Substitutions in a nanobody against a DUF3303 domain-containing protein

The target is a DUF3303 domain-containing protein from the Terrabacteria group. In both chains, residues are numbered sequentially along the sequence shown, not by an antibody scheme.

Target sequence: MLFHVTHIHSPETCPAHDPEQARATFGKILGSAEEIGVKLVGAWVDGPAHTAYFVVETDSAEKLFDLFYPALDIASAEISPVEDTLALFKRRFAEQKG
Starting nanobody, the first incumbent: QVQLQESGGGLEQPGGSLRLSCATSGVISSDAPLGWYRQAPGKQRELVATFLNESRIKYADFVEGRFTISRDNAKNTVYLQMNGLRPEDTAVYYCHAFNWDSSARKYRDYWGQGTQVTVSS

Backbone model:
């Protein structure tokens, strides 16, 4: 199941000016996904808005918590189930090619 | 609507004990991760303890066996037993939940308003 993640930190906790903090939070998230069993489909940042976005694939809420908990010191997340629109469209029109 | 309300903070002497409680209300899953975080003035919020389930409890290194997290699902309450208190434990302590919000169709982080723990120096 795919999940879209909105991950918001405050300007006061922004890790942009602290490489060690960035490694301990966002670096940990990016580096841990495979070990936890979460497929990291994509990761993006909007620096001026102090917001990171992720798309991940997993089968459990526990793995979602395990992946994002290192950043709870500086941030909070909202996590929504989503569907891959491109894949949906490819399946819908697959018979048009046959 | 999930709400978290902390209680049990106060003023204590070094070596003393406090028991923090977090009453949870609203629809919260019995397997939702619950935890305690703390924030001292001018510092970042930091993990104290997380209860994922009976076999998956996490403590920060600075706890050094002094604190114990527990969960009572029948009372919808999470506890933090704090023993061997030190002046460095002075902070606002926040209850946290990671829970599915069925009306918004999202997993969310929920935070309480905090309870002050002060340990005299």
């Amino acid at each position: 199941m795919l999940f879209h993640v909105t991950h918001i930190h405050s300007p006061e906790t922004c890790p942009a000016h602290d490489p060690e903090q960035a490694r301990a939070t966002f670096g940990k998230i990016l580096g841990s996904a495979e070990e936890i069993g979460v497929k990291l489909v994509g990761a993006w940042v909007d620096g001026p808005a102090h917001t990171a976005y992720f798309v991940v694939e997993t089968d459990s809420a526990e793995k979602l918590f395990d992946l994002f908990y290192p950043a709870l010191d500086i941030a909070s997340a909202e996590i929504s189930p989503v569907e891959d629109t491109l894949a949906l469209f490819k399946r819908r029109f697959a018979e048009q090619k046959g | 609507q999930v709400q978290l309300q902390e209680s049990g903070g106060g003023l204590e002497q070094p070596g003393g004990s406090l028991r923090l409680s977090c009453a949870t209300s609203g629809v919260i899953s019995s397997d939702a991760p619950l935890g305690w975080y703390r924030q001292a003035p001018g510092k970042q919020r930091e993990l104290v303890a997380t209860f994922l389930n009976e076999s998956r409890i996490k403590y920060a290194d600075f706890v050094e066996g002094r604190f114990t997290i527990s969960r009572d699902n029948a009372k919808n309450t999470v506890y933090l037993q704090m023993n061997g208190l030190r002046p460095e434990d002075t902070a606002v302590y926040y209850c946290h939940a990671f829970n599915w919000d069925s009306s918004a169709r999202k997993y969310r982080d929920y935070w309480g308003q905090g309870t002050q723990v002060t340990v005299s120096s």

The structures and the changes in binding described here are a computational model's predictions; none of them was observed in an experiment.

The first candidate carried Lys106 to Tyr, in CDR3. Relative to the incumbent, the substitution was predicted to weaken association with the target greatly, and it was dropped. In the incumbent, the binder's Lys106 lay against the target's Glu78, on a strand, and formed a salt bridge with it. With Tyr106 the model settled on no reliable binding arrangement, so the new contacts cannot be read. The likely reason is charge: tyrosine is neutral and cannot replace lysine's attraction to an acid.

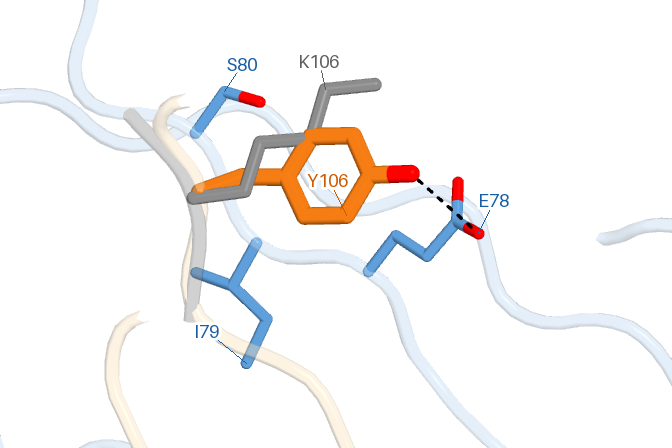
Close-up of Lys106 to Tyr, with the old side chain in gray, the new one in orange and the target's Glu78, Ile79 and Ser80 in blue. In every panel, a dashed line is a polar contact in that particular model; only those that persist from model to model count as bonds in the text.

The second candidate carried Arg105 to Lys, next door in CDR3. Its affinity for the target was estimated to be close to that of the incumbent, which was retained. Arg105 had only grazed the target's Ser80 and Pro81, and Lys105 did the same. The substitution kept the positive charge at a position with little contact to lose, which probably explains the small effect.

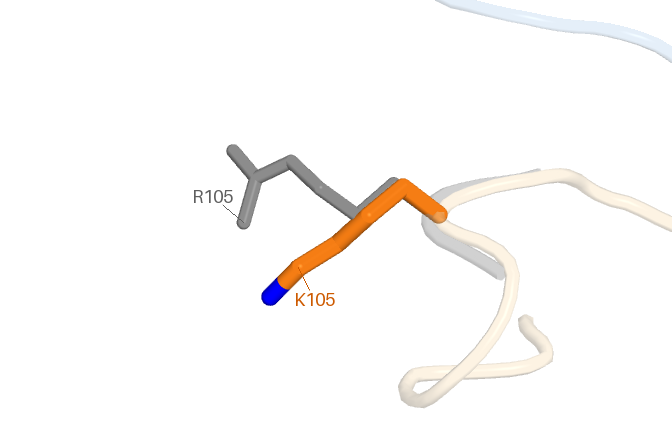
Close-up of Arg105 to Lys, where no target residue lies close enough to be drawn.

The third candidate carried Arg56 to Tyr, in CDR2. Set against the incumbent, its predicted binding was far inferior, and the substitution was not kept. Arg56 had formed salt bridges with two acids on a target helix, Glu62 and Asp66, and had also packed against Glu62. No trustworthy arrangement emerged for Tyr56. A bulky, neutral ring is probably a poor substitute for a positive charge beside two acids.

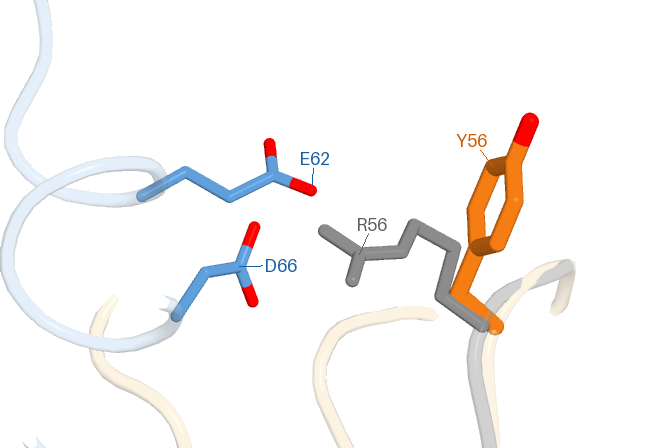
Close-up of Arg56 to Tyr, with the variant laid onto the earlier design's pose and the target's Glu62 and Asp66 drawn.

The fourth candidate combined three CDR2 substitutions: Leu52 to Ile, Asn53 to Ser and Arg56 to Ser. Carrying them, the binder was predicted to bind about as well as the incumbent, which stayed in place. Ile52 kept Leu52's packing on the target's Glu62 and Phe65. Ser53 gained a hydrogen bond to Glu62, where Asn53 had made only slight contact. Ser56 lost both salt bridges and merely brushed Glu62. Elsewhere, the binder's Leu47 and Lys58 came to rest on the target's Tyr69 and His96 on Phe65, while Arg108 left Glu78. The new contacts may have offset the lost charge pairing, but the trial cannot say which substitution helped or hurt.

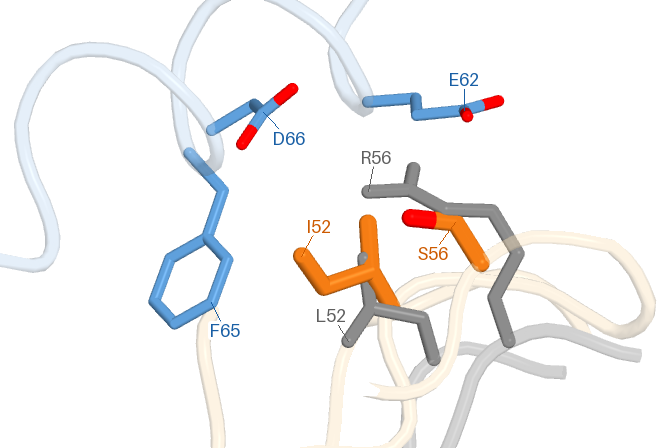
Close-up of Leu52 to Ile and Arg56 to Ser, with the target's Glu62, Phe65 and Asp66 drawn.

The fifth candidate, again in CDR2, combined Asn53 to Ser, Glu54 to Ser and Arg56 to Ser. Together they were predicted to compromise affinity for the target, and none was carried forward. Ser53 and Ser56 touched Glu62 only lightly, and residue 54 had no steady contact before or after. The Arg56 salt bridges were gone. So were two hydrogen bonds elsewhere, from the binder's Asp109 to the backbone of Ala77 and from Trp111 to Ser76. Fewer polar links may account for the decline, though the three changes were not separated.

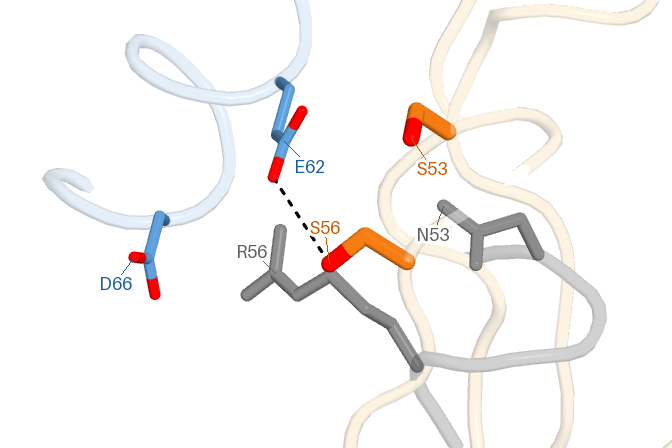
Close-up of Arg56 to Ser and Asn53 to Ser, with the target's Glu62 and Asp66 drawn.

The sixth candidate combined Leu52 to Met in CDR2 with His96 to Pro and Asp109 to Pro in CDR3. Relative to the incumbent, the trio was predicted to strengthen association with the target, and all three substitutions were carried forward into a new incumbent. The binder shifted on the target's surface. Met52 packed on Asp66, where Leu52 had packed on Glu62 and Phe65. His96 had scarcely met the target, whereas Pro96 packed on Tyr69 and Leu72 and its backbone hydrogen-bonded to Tyr69. Pro109 kept the packing on Leu72 but gave up Asp109's contact with Ser76 and its hydrogen bond to the backbone of Ala77. Ser29 gained a hydrogen bond to Glu62, while Arg56 kept only its salt bridge with Asp66. Nonpolar prolines plausibly suit the surface around Tyr69 and Leu72, but the gain belongs to the set.

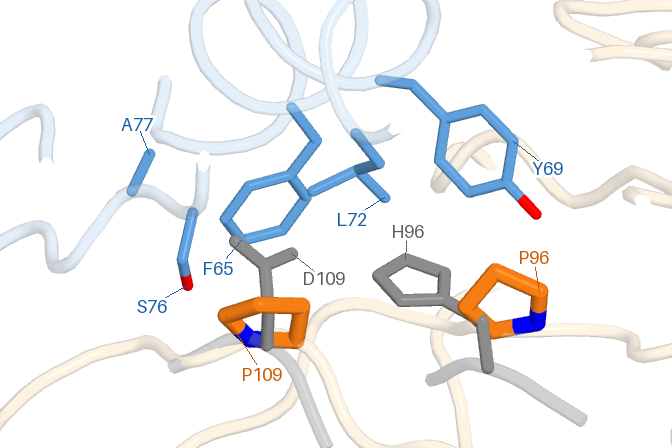
Close-up of Asp109 to Pro and His96 to Pro, with the target's Phe65, Tyr69, Leu72, Ser76 and Ala77 drawn.

The seventh candidate carried Tyr107 to Met, in CDR3. Its affinity for the target was estimated to be lower than that of the new incumbent, which remained. Tyr107 had packed on Ala61, Phe65 and Ile79, with a backbone-to-backbone hydrogen bond to Ile79. Met107 kept that bond and the packing on Phe65, but not the side-chain contacts with Ala61 and Ile79. The hydrogen bond from Ser29 to Glu62 also disappeared. Losing the broad aromatic ring is the probable cause.

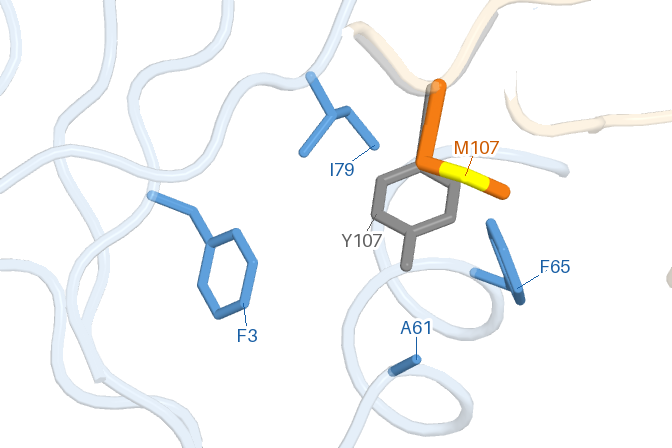
Close-up of Tyr107 to Met, with the target's Phe3, Ala61, Phe65 and Ile79 drawn.

The eighth candidate combined Asp31 to Asn in CDR1 with Phe98 to Val and Tyr107 to Phe in CDR3. For this variant, predicted target affinity was much lower than the incumbent's, and the substitutions were discarded. Phe98 had been a hub, packing on Phe65, Phe68, Tyr69, Leu72, Ala77 and Ile79, while Asp31 made slight contact with Glu62. The model gave no dependable arrangement for the variant. The smaller valine may have filled the space left by Phe98 poorly, but the data do not isolate it.

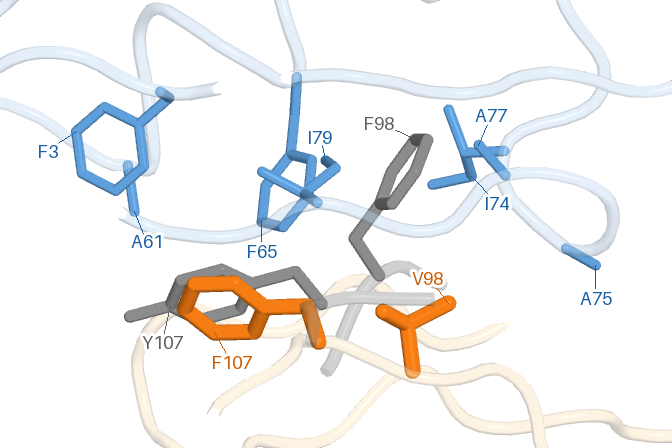
Close-up of Tyr107 to Phe and Phe98 to Val, with the target's Phe3, Ala61, Phe65, Ile74, Ala75, Ala77 and Ile79 drawn.

The ninth candidate combined Leu34 to Met in CDR1, Met52 to Leu in CDR2 and Pro96 to His in CDR3, the last two restoring starting residues. Set against the incumbent, its binding was predicted to be far inferior, so the incumbent was unchanged. The binder shifted again. Leu52 and His96 both packed on Phe65, giving up Met52's contact with Asp66 and Pro96's contacts with Tyr69 and Leu72. Met34 lost Leu34's faint touch on Tyr69. New salt bridges, from Arg56 to Glu62 and Lys58 to Asp66, did not rescue the prediction. Weaker engagement of Tyr69 may have contributed, but no single substitution can be blamed.

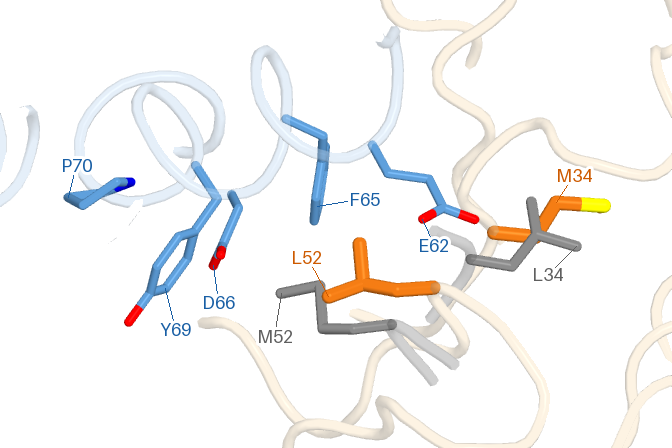
Close-up of Met52 to Leu and Leu34 to Met, with the target's Glu62, Phe65, Asp66, Tyr69 and Pro70 drawn.

The tenth candidate combined Ser29 to Tyr and Pro33 to Ala in CDR1 with Lys106 to Gly in CDR3. Carrying them, the binder was predicted to bind much worse than the incumbent, and they were rejected. Tyr29 lost Ser29's hydrogen bond to Glu62. Ala33 exchanged packing on Phe65 for packing on Tyr69 and a backbone hydrogen bond to it. Gly106 lost the salt bridge with Glu78. That missing charge is a likely contributor, though the three effects remain entangled.

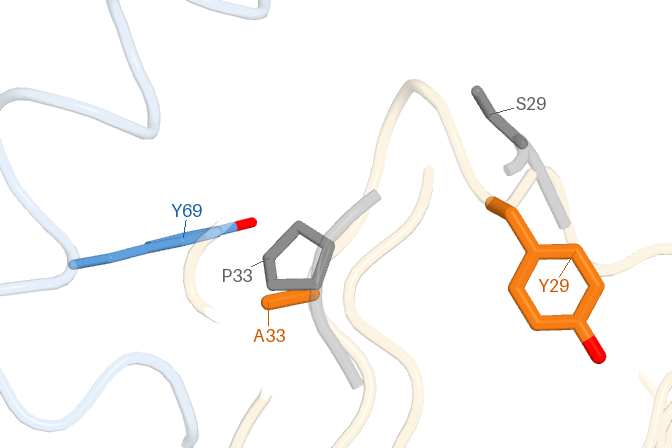
Close-up of Pro33 to Ala and Ser29 to Tyr, with the old binder laid onto the new pose and the target's Tyr69 drawn.

The eleventh candidate combined Met52 to Leu in CDR2 with Pro96 to His and Ala104 to Gly in CDR3. The set was predicted to compromise affinity severely, and it was not adopted. Ala104 had no steady contact with the target, while Met52 had packed on Asp66 and Pro96 on Tyr69 and Leu72. No reliable arrangement was obtained, so the contacts do not explain the result.

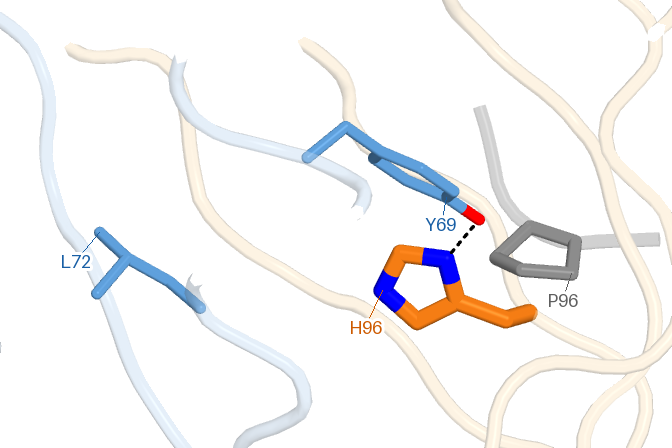
Close-up of Pro96 to His, with the target's Tyr69 and Leu72 drawn.

The twelfth candidate carried Met52 to Thr, in CDR2. Relative to the incumbent, it was predicted to leave association with the target essentially unaltered, and the incumbent kept Met52. Thr52 only skimmed Asp66. Ser29 lost its hydrogen bond to Glu62, Ala32 and Pro33 left Phe65, and the binder's Asp31 sat near Glu62, a pairing of like charges. Leu34, however, gained packing on Phe65 and Tyr69, which may have balanced these losses.

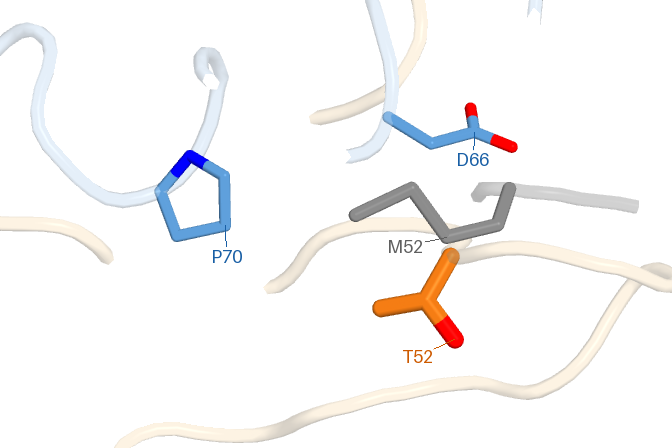
Close-up of Met52 to Thr, with the target's Asp66 and Pro70 drawn.

The thirteenth candidate carried Lys106 to Tyr, tried once more but now on the newer incumbent. Its affinity for the target was estimated to be far lower than the incumbent's, and Lys106 stayed. The lysine still packed on Glu78 and formed a salt bridge with it, and Tyr106 again yielded no dependable arrangement. Loss of the positive charge remains the simplest explanation.

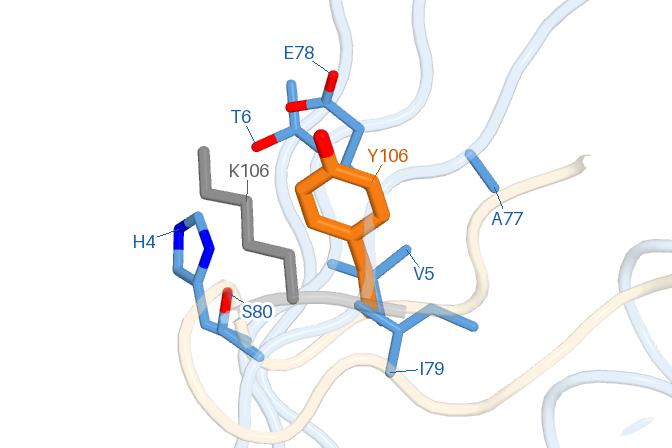
Close-up of Lys106 to Tyr, with the variant laid onto the earlier design's pose and the target's His4, Val5, Thr6, Ala77, Glu78, Ile79 and Ser80 drawn.

The fourteenth candidate carried Phe98 to Leu, in CDR3. For this variant, predicted target affinity was much lower than the incumbent's, and Phe98 was retained. Leu98 still packed on Phe65 and Ile79 but lost Phe68, Tyr69, Leu72 and Ala77. Pro96 also left Leu72, and Ser29 lost its hydrogen bond to Glu62. Leucine is smaller than phenylalanine and lacks its ring, so it probably covers too little of this hydrophobic surface.

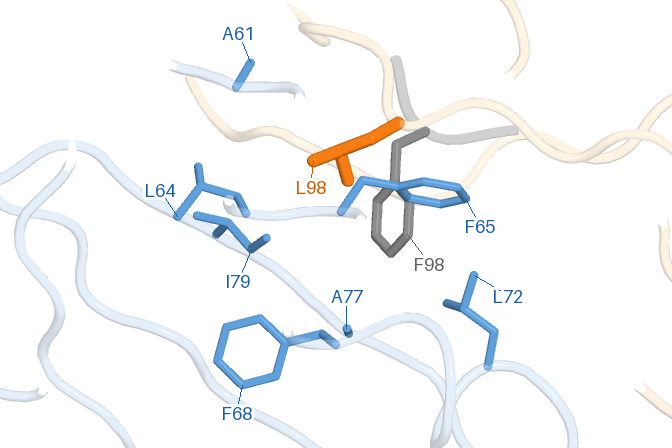
Close-up of Phe98 to Leu, with the target's Ala61, Leu64, Phe65, Phe68, Leu72, Ala77 and Ile79 drawn.

The fifteenth candidate combined Leu34 to Ser in CDR1 with Pro96 to Met and Lys106 to Tyr in CDR3. Set against the incumbent, its predicted binding was inferior, and nothing was carried forward. Here Tyr106 was placed: it hydrogen-bonded to Glu78 and packed on Glu78, Ile79 and Ser80. Met96 packed on Phe65 but lost Pro96's contacts with Tyr69 and Leu72, and Ser34 only grazed Phe65. A neutral hydrogen bond may not fully repay a lost salt bridge, although the other two changes could also have contributed.

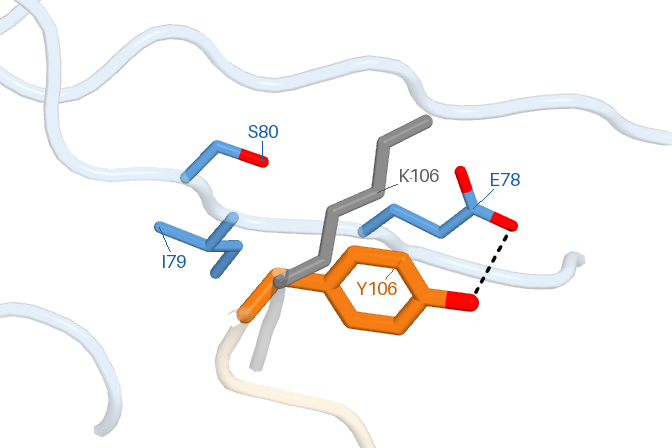
Close-up of Lys106 to Tyr, with the target's Glu78, Ile79 and Ser80 drawn.

The sixteenth candidate carried Met52 to Phe, in CDR2. Carrying it, the binder was predicted to bind better than the incumbent, so Phe52 was kept and this candidate became the incumbent. Phe52 held the packing on Asp66 and added Pro70, on the neighboring loop, while the binder's Pro33 also came to pack on Asp66. The larger aromatic side chain probably offers more surface to this edge of the target.

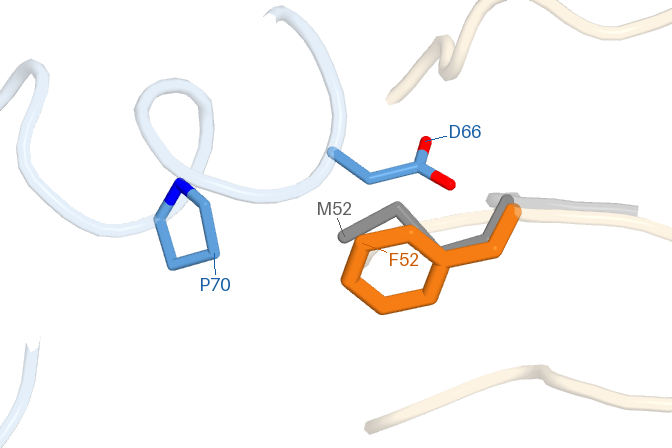
Close-up of Met52 to Phe, with the target's Asp66 and Pro70 drawn.

The seventeenth candidate combined Phe52 to Gly and Arg56 to Lys in CDR2 with Phe98 to Ile in CDR3. The trio was predicted to compromise affinity for the target severely, and the incumbent stood. Phe52 had packed on Asp66 and Pro70, Arg56 had formed a salt bridge with Asp66, and Phe98 had covered the hydrophobic patch from Phe65 to Ala77. No trustworthy arrangement was found. Removing two aromatic rings at once is a plausible cause, but the shares cannot be divided.

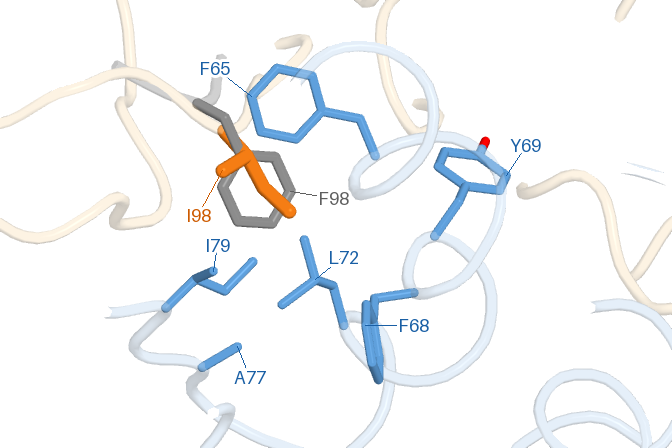
Close-up of Phe98 to Ile, with the target's Phe65, Phe68, Tyr69, Leu72, Ala77 and Ile79 drawn.

The best design overall was therefore the sixteenth candidate, which differs from the starting nanobody by Leu52 to Phe, His96 to Pro and Asp109 to Pro. It was predicted to bind better than the start, with moderate confidence in its modelled interface.

Final nanobody: QVQLQESGGGLEQPGGSLRLSCATSGVISSDAPLGWYRQAPGKQRELVATFFNESRIKYADFVEGRFTISRDNAKNTVYLQMNGLRPEDTAVYYCPAFNWDSSARKYRPYWGQGTQVTVSS

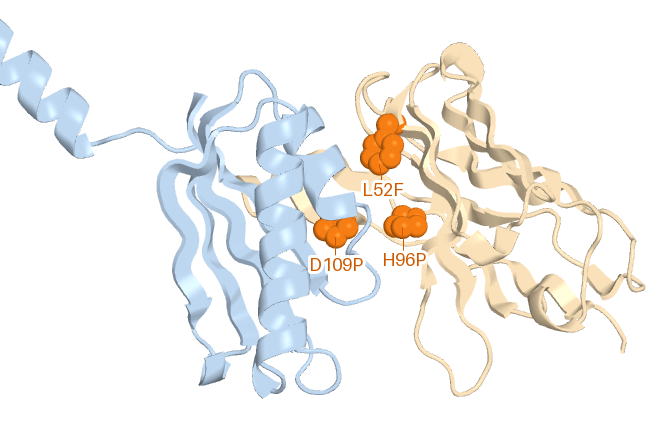
The whole final complex, with the target in pale blue, the binder in pale orange and the side chains that differ from the start shown as orange spheres.

The predictions favor a binder that covers the target's hydrophobic patch and meets its acids with positive charge. At position 98, they favor phenylalanine against Phe65, Phe68, Tyr69, Leu72 and Ala77; leucine alone was much worse, and the sets containing valine or isoleucine also failed. At 106, they favor lysine facing Glu78, since tyrosine alone was much worse in two backgrounds. At 107, tyrosine was preferred to methionine, while phenylalanine was tested only in company. At 52, a large aromatic side chain reaching Asp66 and Pro70 was favored over methionine, and threonine was merely equal to methionine.

Other lessons are less certain. Arginine at 56 suits Glu62 and Asp66, and tyrosine there is best avoided, yet serine was tolerated in one combination. Proline at 96 and 109 came with a gain shared with a third substitution, and sets replacing Pro96 did worse, but neither proline was tested alone. Position 105 seems free to exchange arginine for lysine. The predictions advise most clearly against trimming Phe98 or giving up the charge of Lys106.